This site on a winged helix-turn-helix transcriptional regulator from Bacillota posed a largely polar problem. Aspartates, glutamates, lysines and histidines were spread over helices, strands and a loop, with only a few hydrophobic side chains among them. A binder has to repay the cost of stripping water from such groups, and the candidate here was a nanobody. All structures and outcomes below were computed, not measured.

Target sequence: MLKIKCPVGITQNIIAGKWKLVIIWTLKDGVLRFNELLRALPEIRQGYLTQQLRELERDGLVHREVYREVPPKVEYSLTDMGHKFLKVMDKMFE

Starting nanobody, numbered sequentially rather than by an antibody scheme: EVQLVESGGGLVQPGGSLRLSCAASGYSIIGRVMGWYRQAPGKGREFVAAILNPDDTKYADSVKGRFTISRDNSKNTVYLQMNSLRAEDTAVYYCAAAPRVGSEPEYWGQGTQVTVSS

This is the structural model for those sequences.
Amino acid sequence: MLKIKCPVGITQNIIAGKWKLVIIWTLKDGVLRFNELLRALPEIRQGYLTQQLRELERDGLVHREVYREVPPKVEYSLTDMGHKFLKVMDKMFE
Amino acid sequence: EVQLVESGGGLVQPGGSLRLSCAASGYSIIGRVMGWYRQAPGKGREFVAAILNPDDTKYADSVKGRFTISRDNSKNTVYLQMNSLRAEDTAVYYCAAAPRVGSEPEYWGQGTQVTVSS
């Protein structure tokens, strides 16, 4: 269950959290590459998706795997914590 | 470059147990749908179990309550614990990896023989 802390932080967290929640939901069924995520989320700007994915990785919710090939293949998926977070989200919005 | 290598098969008496392992190399199992399938002689390949994460597993009705799928991300390995084995469980067991729920597996192991016989 998510708690909202203050009015200014609520506004920023809702906007930033909206895309993070949508990204997590989009990854619910498995691995996607960056361009597959971008196509699944046509309203997000590429640079903002990159920033959101970095933050989700830092927070331990998204796993980023880089395969050493030319050009490098980069894949995104949910960590076990990301899946647990998604379950909490689903219960809140049932 | 991608390999799935099964191990742990063998001959076991009815009611016995075996633990199969599937070691992946060349890619990460994190976020993928890992599964076990089996094929008896003269029959088609059938689904046994799948795991997306520790809280999201699925089993064929014929094995529910007897088999348990699990994984260890740190070892890039998937397991199938098989208990209360029956003669009808005799088959070649294959590890498989799919990128997403609902996708067909894209990688298969070579299989390990499980034989349940008196």
């Amino acid at each position: 269950m998510l708690k909202i802390k203050c009015p200014v932080g609520i506004t920023q967290n809702i906007i930033a959290g909206k895309w993070k929640l949508v990204i997590i939901w989009t990854l619910k069924d498995g691995v996607l590459r960056f361009n597959e995520l971008l196509r699944a989320l046509p309203e997000i700007r590429q640079g903002y998706l990159t920033q959101q994915l970095r933050e989700l990785e830092r927070d331990g919710l998204v796993h980023r795997e880089v395969y050493r090939e030319v050009p490098p293949k980069v894949e995104y998926s949910l960590t076990d914590m990301g899946h647990k977070f998604l379950k909490v989200m689903d219960k809140m919005f049932e | 470059e991608v390999q799935l290598v099964e191990s742990g098969g063998g001959l076991v008496q009815p009611g016995g147990s075996l633990r199969l392992s599937c070691a992946a190399s060349g890619y990460s199992i994190i976020g993928r749908v890992m599964g076990w399938y089996r094929q008896a002689p003269g029959k088609g390949r059938e689904f046994v179990a799948a795991i997306l994460n520790p809280d999201d597993t699925k089993y064929a009705d014929s094995v529910k309550g007897r088999f348990t799928i699990s994984r260890d991300n740190s070892k890039n390995t998937v397991y199938l614990q098989m208990n209360s084995l029956r003669a009808e469980d005799t088959a070649v067991y294959y590890c498989a990896a799919a990128p997403r729920v609902g996708s067909e597996p894209e990688y298969w192991g070579q299989g390990t023989q499980v034989t349940v016989s008196s």

In the starting model, CDR1 lay against the target's strands, CDR2 met the helix bearing His83, and CDR3 followed the target loop from Asp29 to Leu32. Each mutant was made from the incumbent, the best design up to that point.

## P99H and V101Y

P99H with V101Y versus the incumbent: the predicted advantage went to the incumbent. Both CDR3 positions kept their backbone hydrogen bonds to the target loop. His99 added packing against target Val31, while Tyr101 lost the valine's packing against target Asp29. That loss may have mattered, but neither mutation was tested alone.

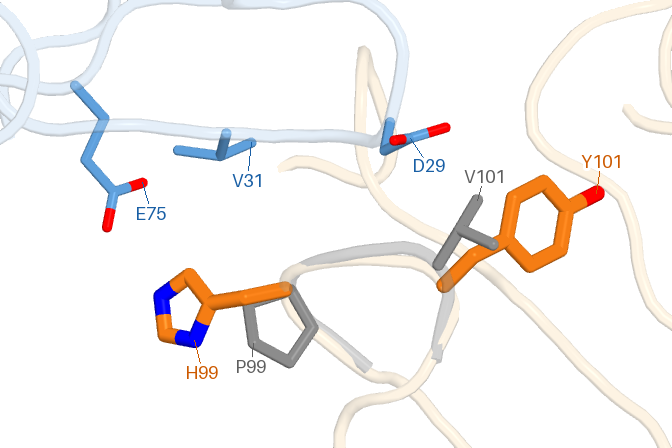
P99H and V101Y near target Asp29, Val31 and Glu75, with old side chains gray, new ones orange and target residues blue. These views use one predicted model apiece and draw its polar contacts as dashes; some don't hold up in repeat predictions, and the text doesn't count them.

## R32S and N53L

Modelled with the target, the R32S/N53L mutant seemed a far weaker binder and found no reliable pose. Binder Arg32 had touched target Val31, hydrogen-bonded to Tyr67 and formed a salt bridge with Glu75, while binder Asn53 had hydrogen-bonded to target His83. Serine lacks arginine's reach and charge, and leucine lacks asparagine's polar group, so either could have contributed.

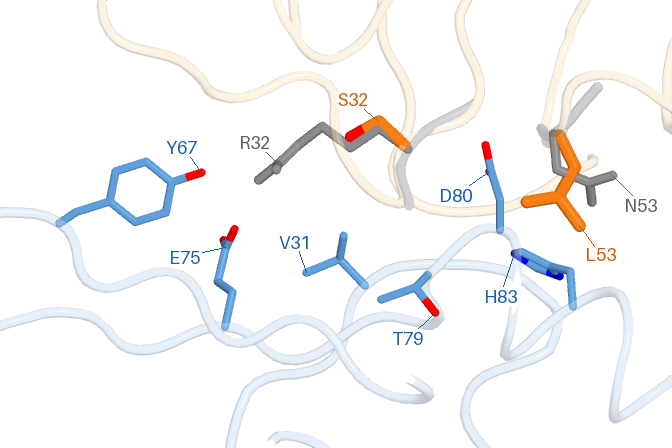
R32S and N53L laid onto the incumbent's pose, near target Tyr67, Glu75 and His83.

## G31Q

The G31Q mutant was predicted to bind far more weakly than the incumbent. Binder Gly31 had only grazed the target, whereas glutamine pressed against target Val31, His63, Glu65 and Ser77 and hydrogen-bonded to Tyr67 and the Glu75 backbone. Its neighbour Arg32, however, lost its packing on target Val31 and sat near the positive target Lys73. The extra contacts probably reflected crowding.

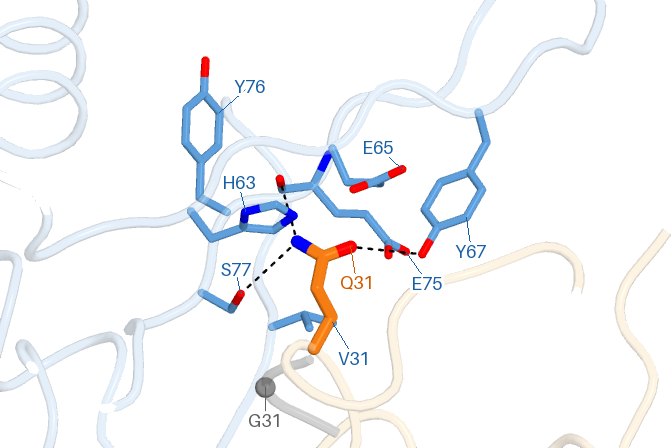
G31Q among target Val31, His63, Glu65, Tyr67, Glu75 and Ser77.

## G31L and R100M

With G31L and R100M, the upshot was much worse predicted binding. No dependable pose emerged. Leucine may have crowded the glycine's niche, and methionine could not replace the hydrogen bond from binder Arg100 to the backbone of target Gly30.

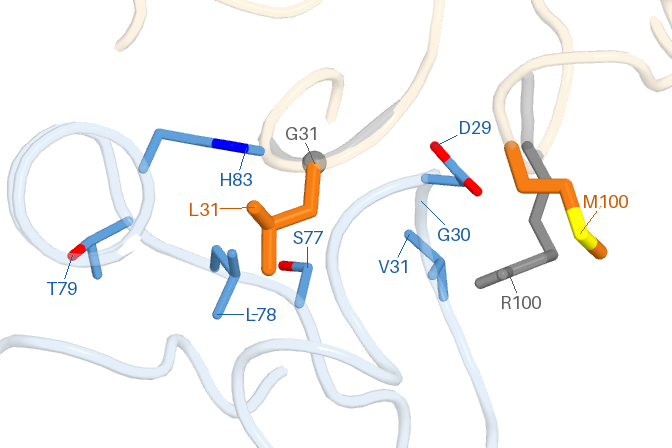
G31L and R100M laid onto the incumbent's pose, near target Asp29, Gly30, Val31 and Ser77.

## Y27F, N53D and R100H

Y27F, N53D and R100H against the incumbent: a large predicted advantage to the incumbent. The mutant could not be placed with confidence. Binder Tyr27 had merely brushed target Tyr67, so the likelier causes were shortening Arg100 in CDR3 and putting an acid near target Asp80.

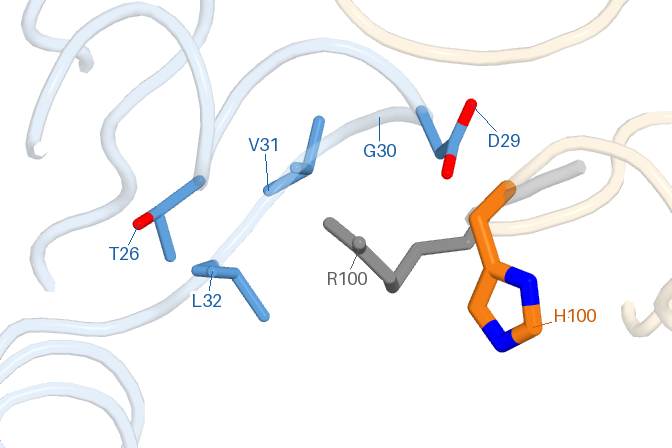
R100H superimposed on the incumbent's pose, beside target Asp29, Gly30 and Leu32.

## R100I

In the model, R100I alone appeared to bind far more weakly, with no trustworthy pose. The arginine had lain across target Asp29, Gly30 and Leu32 while hydrogen-bonding to the Gly30 backbone. This loop evidently suited a long, flexible side chain with a polar tip much better than a short, branched hydrocarbon.

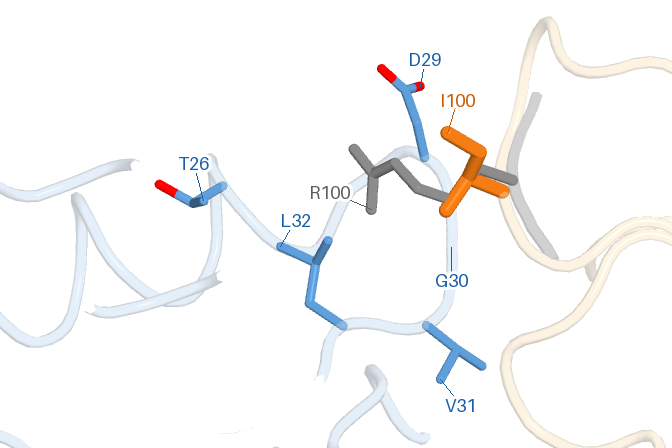
R100I superimposed on the incumbent's pose, beside target Thr26 and Asp29 to Leu32.

## P99F

The P99F mutant was computed to be a weaker binder than the incumbent. Phenylalanine packed against target Glu75, but the backbone hydrogen bond to target Val31 disappeared. An aromatic ring beside an acid was presumably poor compensation for main-chain pairing.

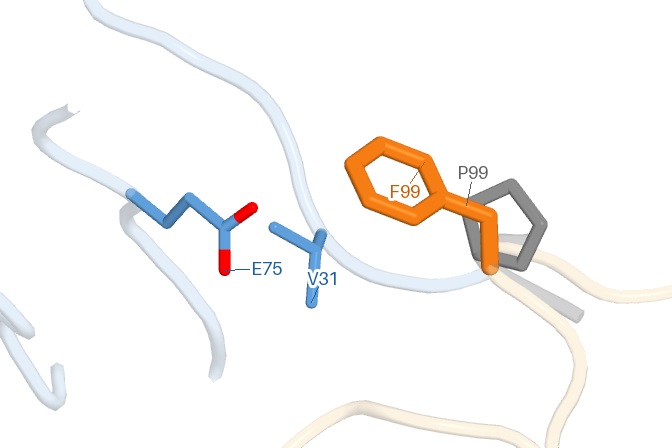
P99F with target Val31 and Glu75.

## G26Y and S28Y

For G26Y with S28Y, the prediction was worse binding. Binder residue 26 still only skimmed target Tyr67. Tyr28 kept the serine's contacts with target Glu65 and Tyr67 and added packing on His63. These contacts did not explain the decline.

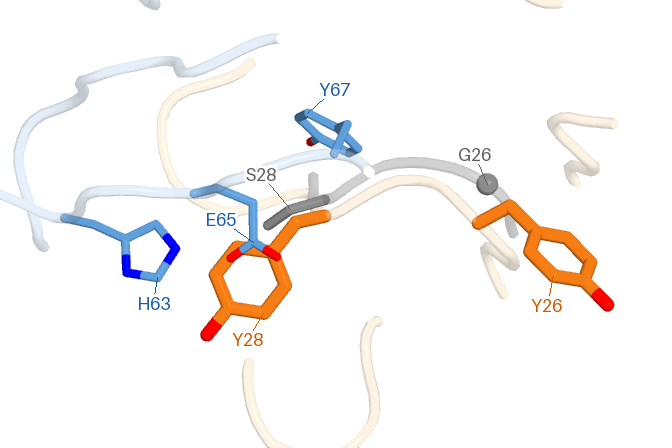
G26Y and S28Y near target His63, Glu65 and Tyr67.

## G26S and R100A

Between G26S/R100A and the incumbent, predicted binding favored the incumbent. Binder Ser26 remained peripheral, while Ala100 made only faint contact with target Asp29 and Gly30. Losing the arginine's packing and hydrogen bond was a plausible cause, although the paired mutations left that unproven.

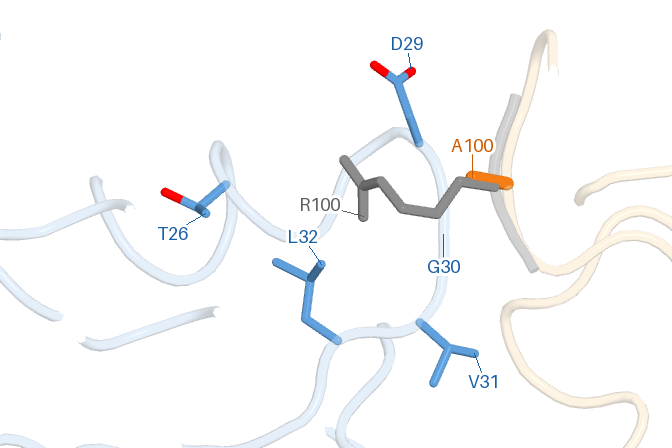
R100A beside the target loop from Asp29 to Leu32.

## N53A

Modelled in the complex, N53A seemed a stronger binder and became the incumbent. Alanine kept the packing against target His83 but gave up asparagine's hydrogen bond to it. Perhaps that bond never repaid the cost of desolvating and immobilizing the amide, and a methyl group covered the ring more cheaply.

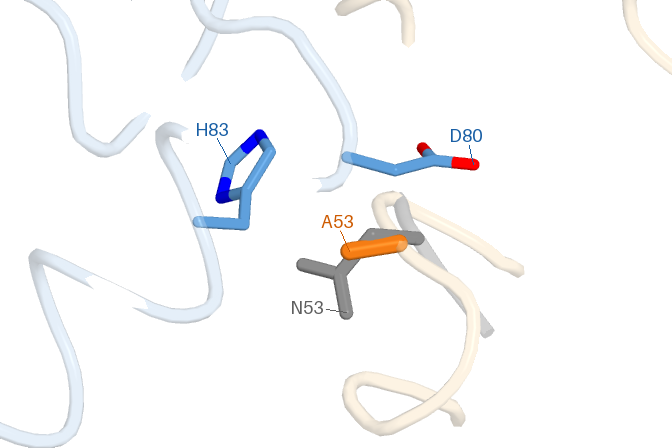
N53A with target Asp80 and His83.

## P99R and V101R

The P99R/V101R mutant was predicted to bind more strongly than the incumbent, and both mutations were carried forward. The backbone pairing with target Val31 and Asp29 survived. Binder Arg99 added another hydrogen bond to the Val31 backbone and a salt bridge to target Glu36, while Arg101 formed a salt bridge with target Asp29. Together they seemed to complement the local acids without disturbing the main chain.

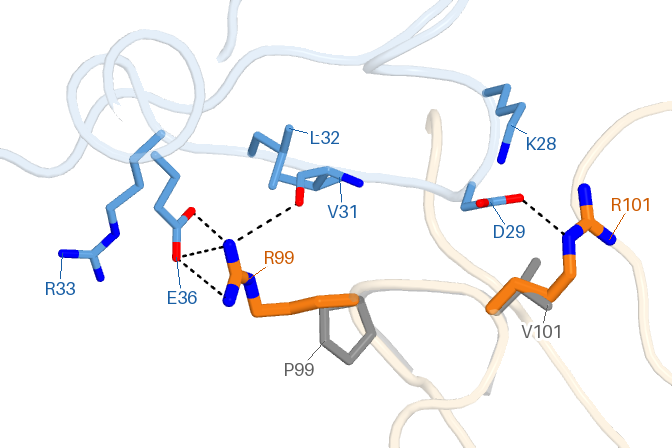
P99R and V101R near target Asp29, Val31 and Glu36.

## R32Y and E106R

As for R32Y with E106R, predicted binding was about the same, so the incumbent stayed. Tyr32 still touched target Val31 and replaced the Glu75 salt bridge with packing and a hydrogen bond, though the bond to target Tyr67 was lost. Binder Tyr27 now leaned on that tyrosine, while binder Arg106 approached the like-charged target Lys73. Gains and losses may have cancelled.

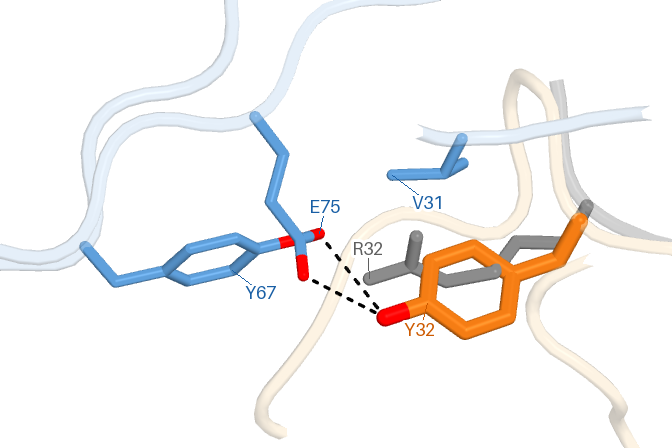
R32Y among target Val31, Tyr67 and Glu75.

## V33P, P54K and S103E

V33P, P54K and S103E versus the incumbent: the predicted advantage went to the mutant, and all three were kept. The contacts offered no explanation. Binder residue 33 still only grazed target Asp29, and neither Lys54 nor Glu103 engaged the target consistently. Target Asp80 even lost its packing with binder Pro54 and its salt bridge with framework Arg71. An effect on loop shape was conceivable, but speculative.

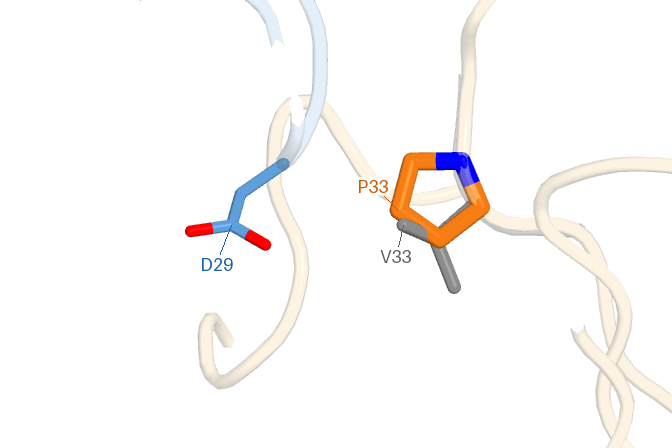
V33P near target Asp29.

## I29F, R32Y and D55E

Once modelled, the I29F/R32Y/D55E mutant seemed no different as a binder and was not kept. Phe29 made no lasting contact, Tyr32 again engaged target Val31 and Glu75, and Glu55 exchanged packing on target Lys87 for a backbone hydrogen bond. Elsewhere, binder Tyr27 gained contacts, while hydrogen bonds to target Ser77 and Asp80 vanished, suggesting another even trade.

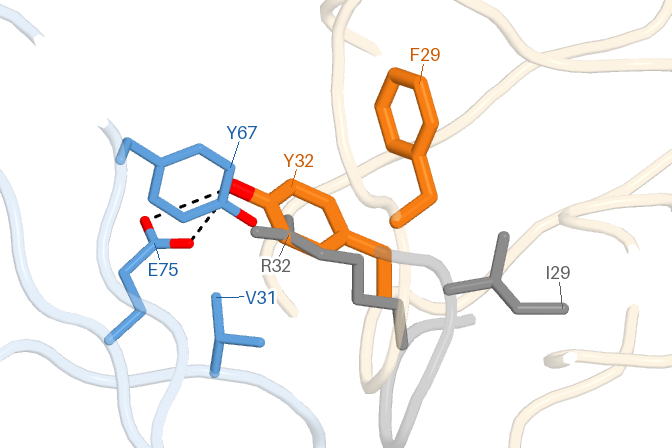
R32Y and I29F with target Val31, Tyr67 and Glu75.

## L52Y, D55I and R100N

The L52Y/D55I/R100N mutant was a far weaker predicted binder than the incumbent. Tyr52 made a backbone hydrogen bond to target His83 but lost leucine's packing there and on Asp29, while Ile55 rested against target Lys84 and Lys87. Asn100 reached target Asp29 and the Val31 backbone but no longer covered Gly30 or Leu32. Binder Arg32 and Arg99 each lost a hydrogen bond too, so the disturbance appeared to span all three CDRs.

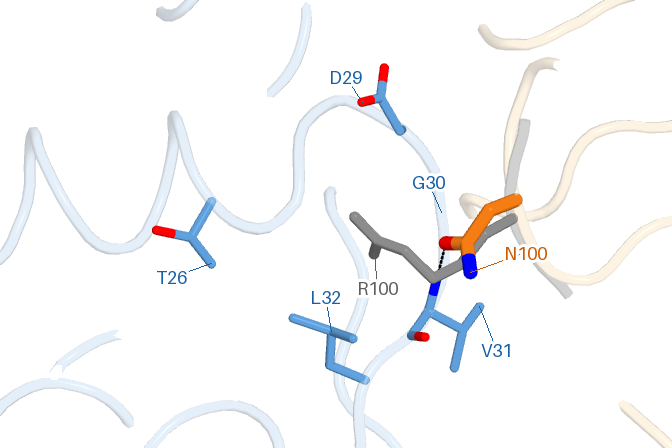
R100N beside target Asp29, Gly30, Val31 and Leu32.

## A53N, R101V and E103V

The story with A53N, R101V and E103V was worse predicted binding. Asn53 regained its hydrogen bond to target His83, Val101 lost the salt bridge to target Asp29, and Val103 made no stable contact. Binder Arg100 also stopped packing on target Val31. The result agreed with the earlier gains involving binder positions 53 and 101, without isolating either.

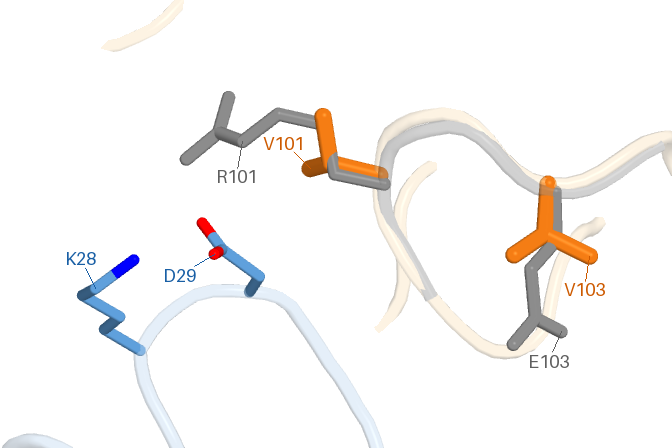
R101V and E103V with target Lys28 and Asp29.

## G31T, D55E and R100S

G31T, D55E and R100S against the incumbent: the prediction heavily favored the incumbent, and the mutant had no convincing pose. Glu55 had already appeared in a neutral combination, so suspicion fell on the other two mutations. Threonine put a branched side chain where glycine had sat close to the target, and serine was probably too short to follow the target loop.

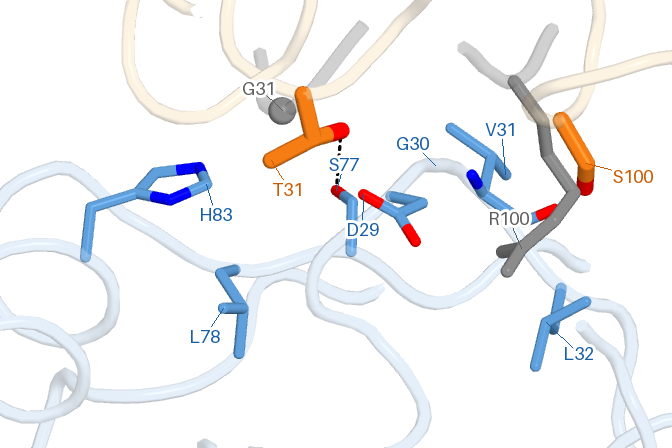
R100S and G31T laid onto the incumbent's pose, near target Asp29 to Leu32, Ser77 and His83.

## What the predictions favored

The best design carried V33P, N53A, P54K, P99R, V101R and S103E. It was predicted to bind far better than the starting nanobody, with a confidently modelled interface.

Final sequence: EVQLVESGGGLVQPGGSLRLSCAASGYSIIGRPMGWYRQAPGKGREFVAAILAKDDTKYADSVKGRFTISRDNSKNTVYLQMNSLRAEDTAVYYCAAARRRGEEPEYWGQGTQVTVSS

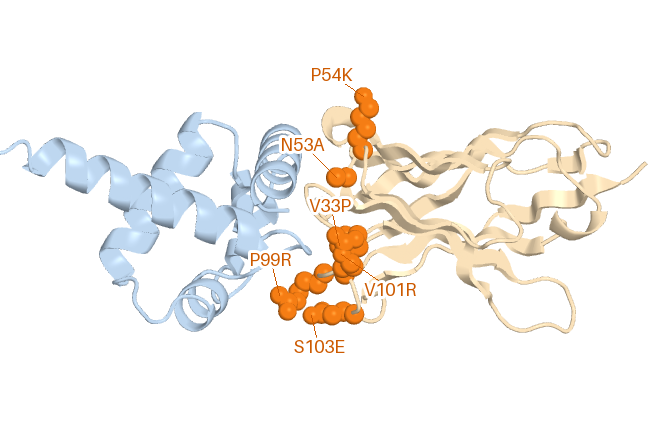
The final complex, with the target pale blue, the binder pale orange and side chains that differ from the start as orange spheres.

The predictions favored a CDR3 that paired its backbone with target Asp29 and Val31 and carried three arginines. Arg99 and Arg101 met target Glu36 and Asp29, while Arg100 lay along the loop. Every mutant that replaced Arg100 fared worse, as did those with aromatic rings at binder position 99 or 101.

In CDR1, the models preferred glycine at 31 and a side chain at 32 able to pack on target Val31 and bond with Glu75. Arginine did this, and tyrosine appeared tolerable in two combinations. Binder Ser28 and Ile30 supplied further contacts with the strands. In CDR2, the favored arrangement set Leu52 and a small, nonpolar Ala53 against target His83.

The changes to avoid, on these predictions, were adding bulk at binder position 31, shortening Arg100, and sacrificing CDR3's backbone pairing for side-chain packing.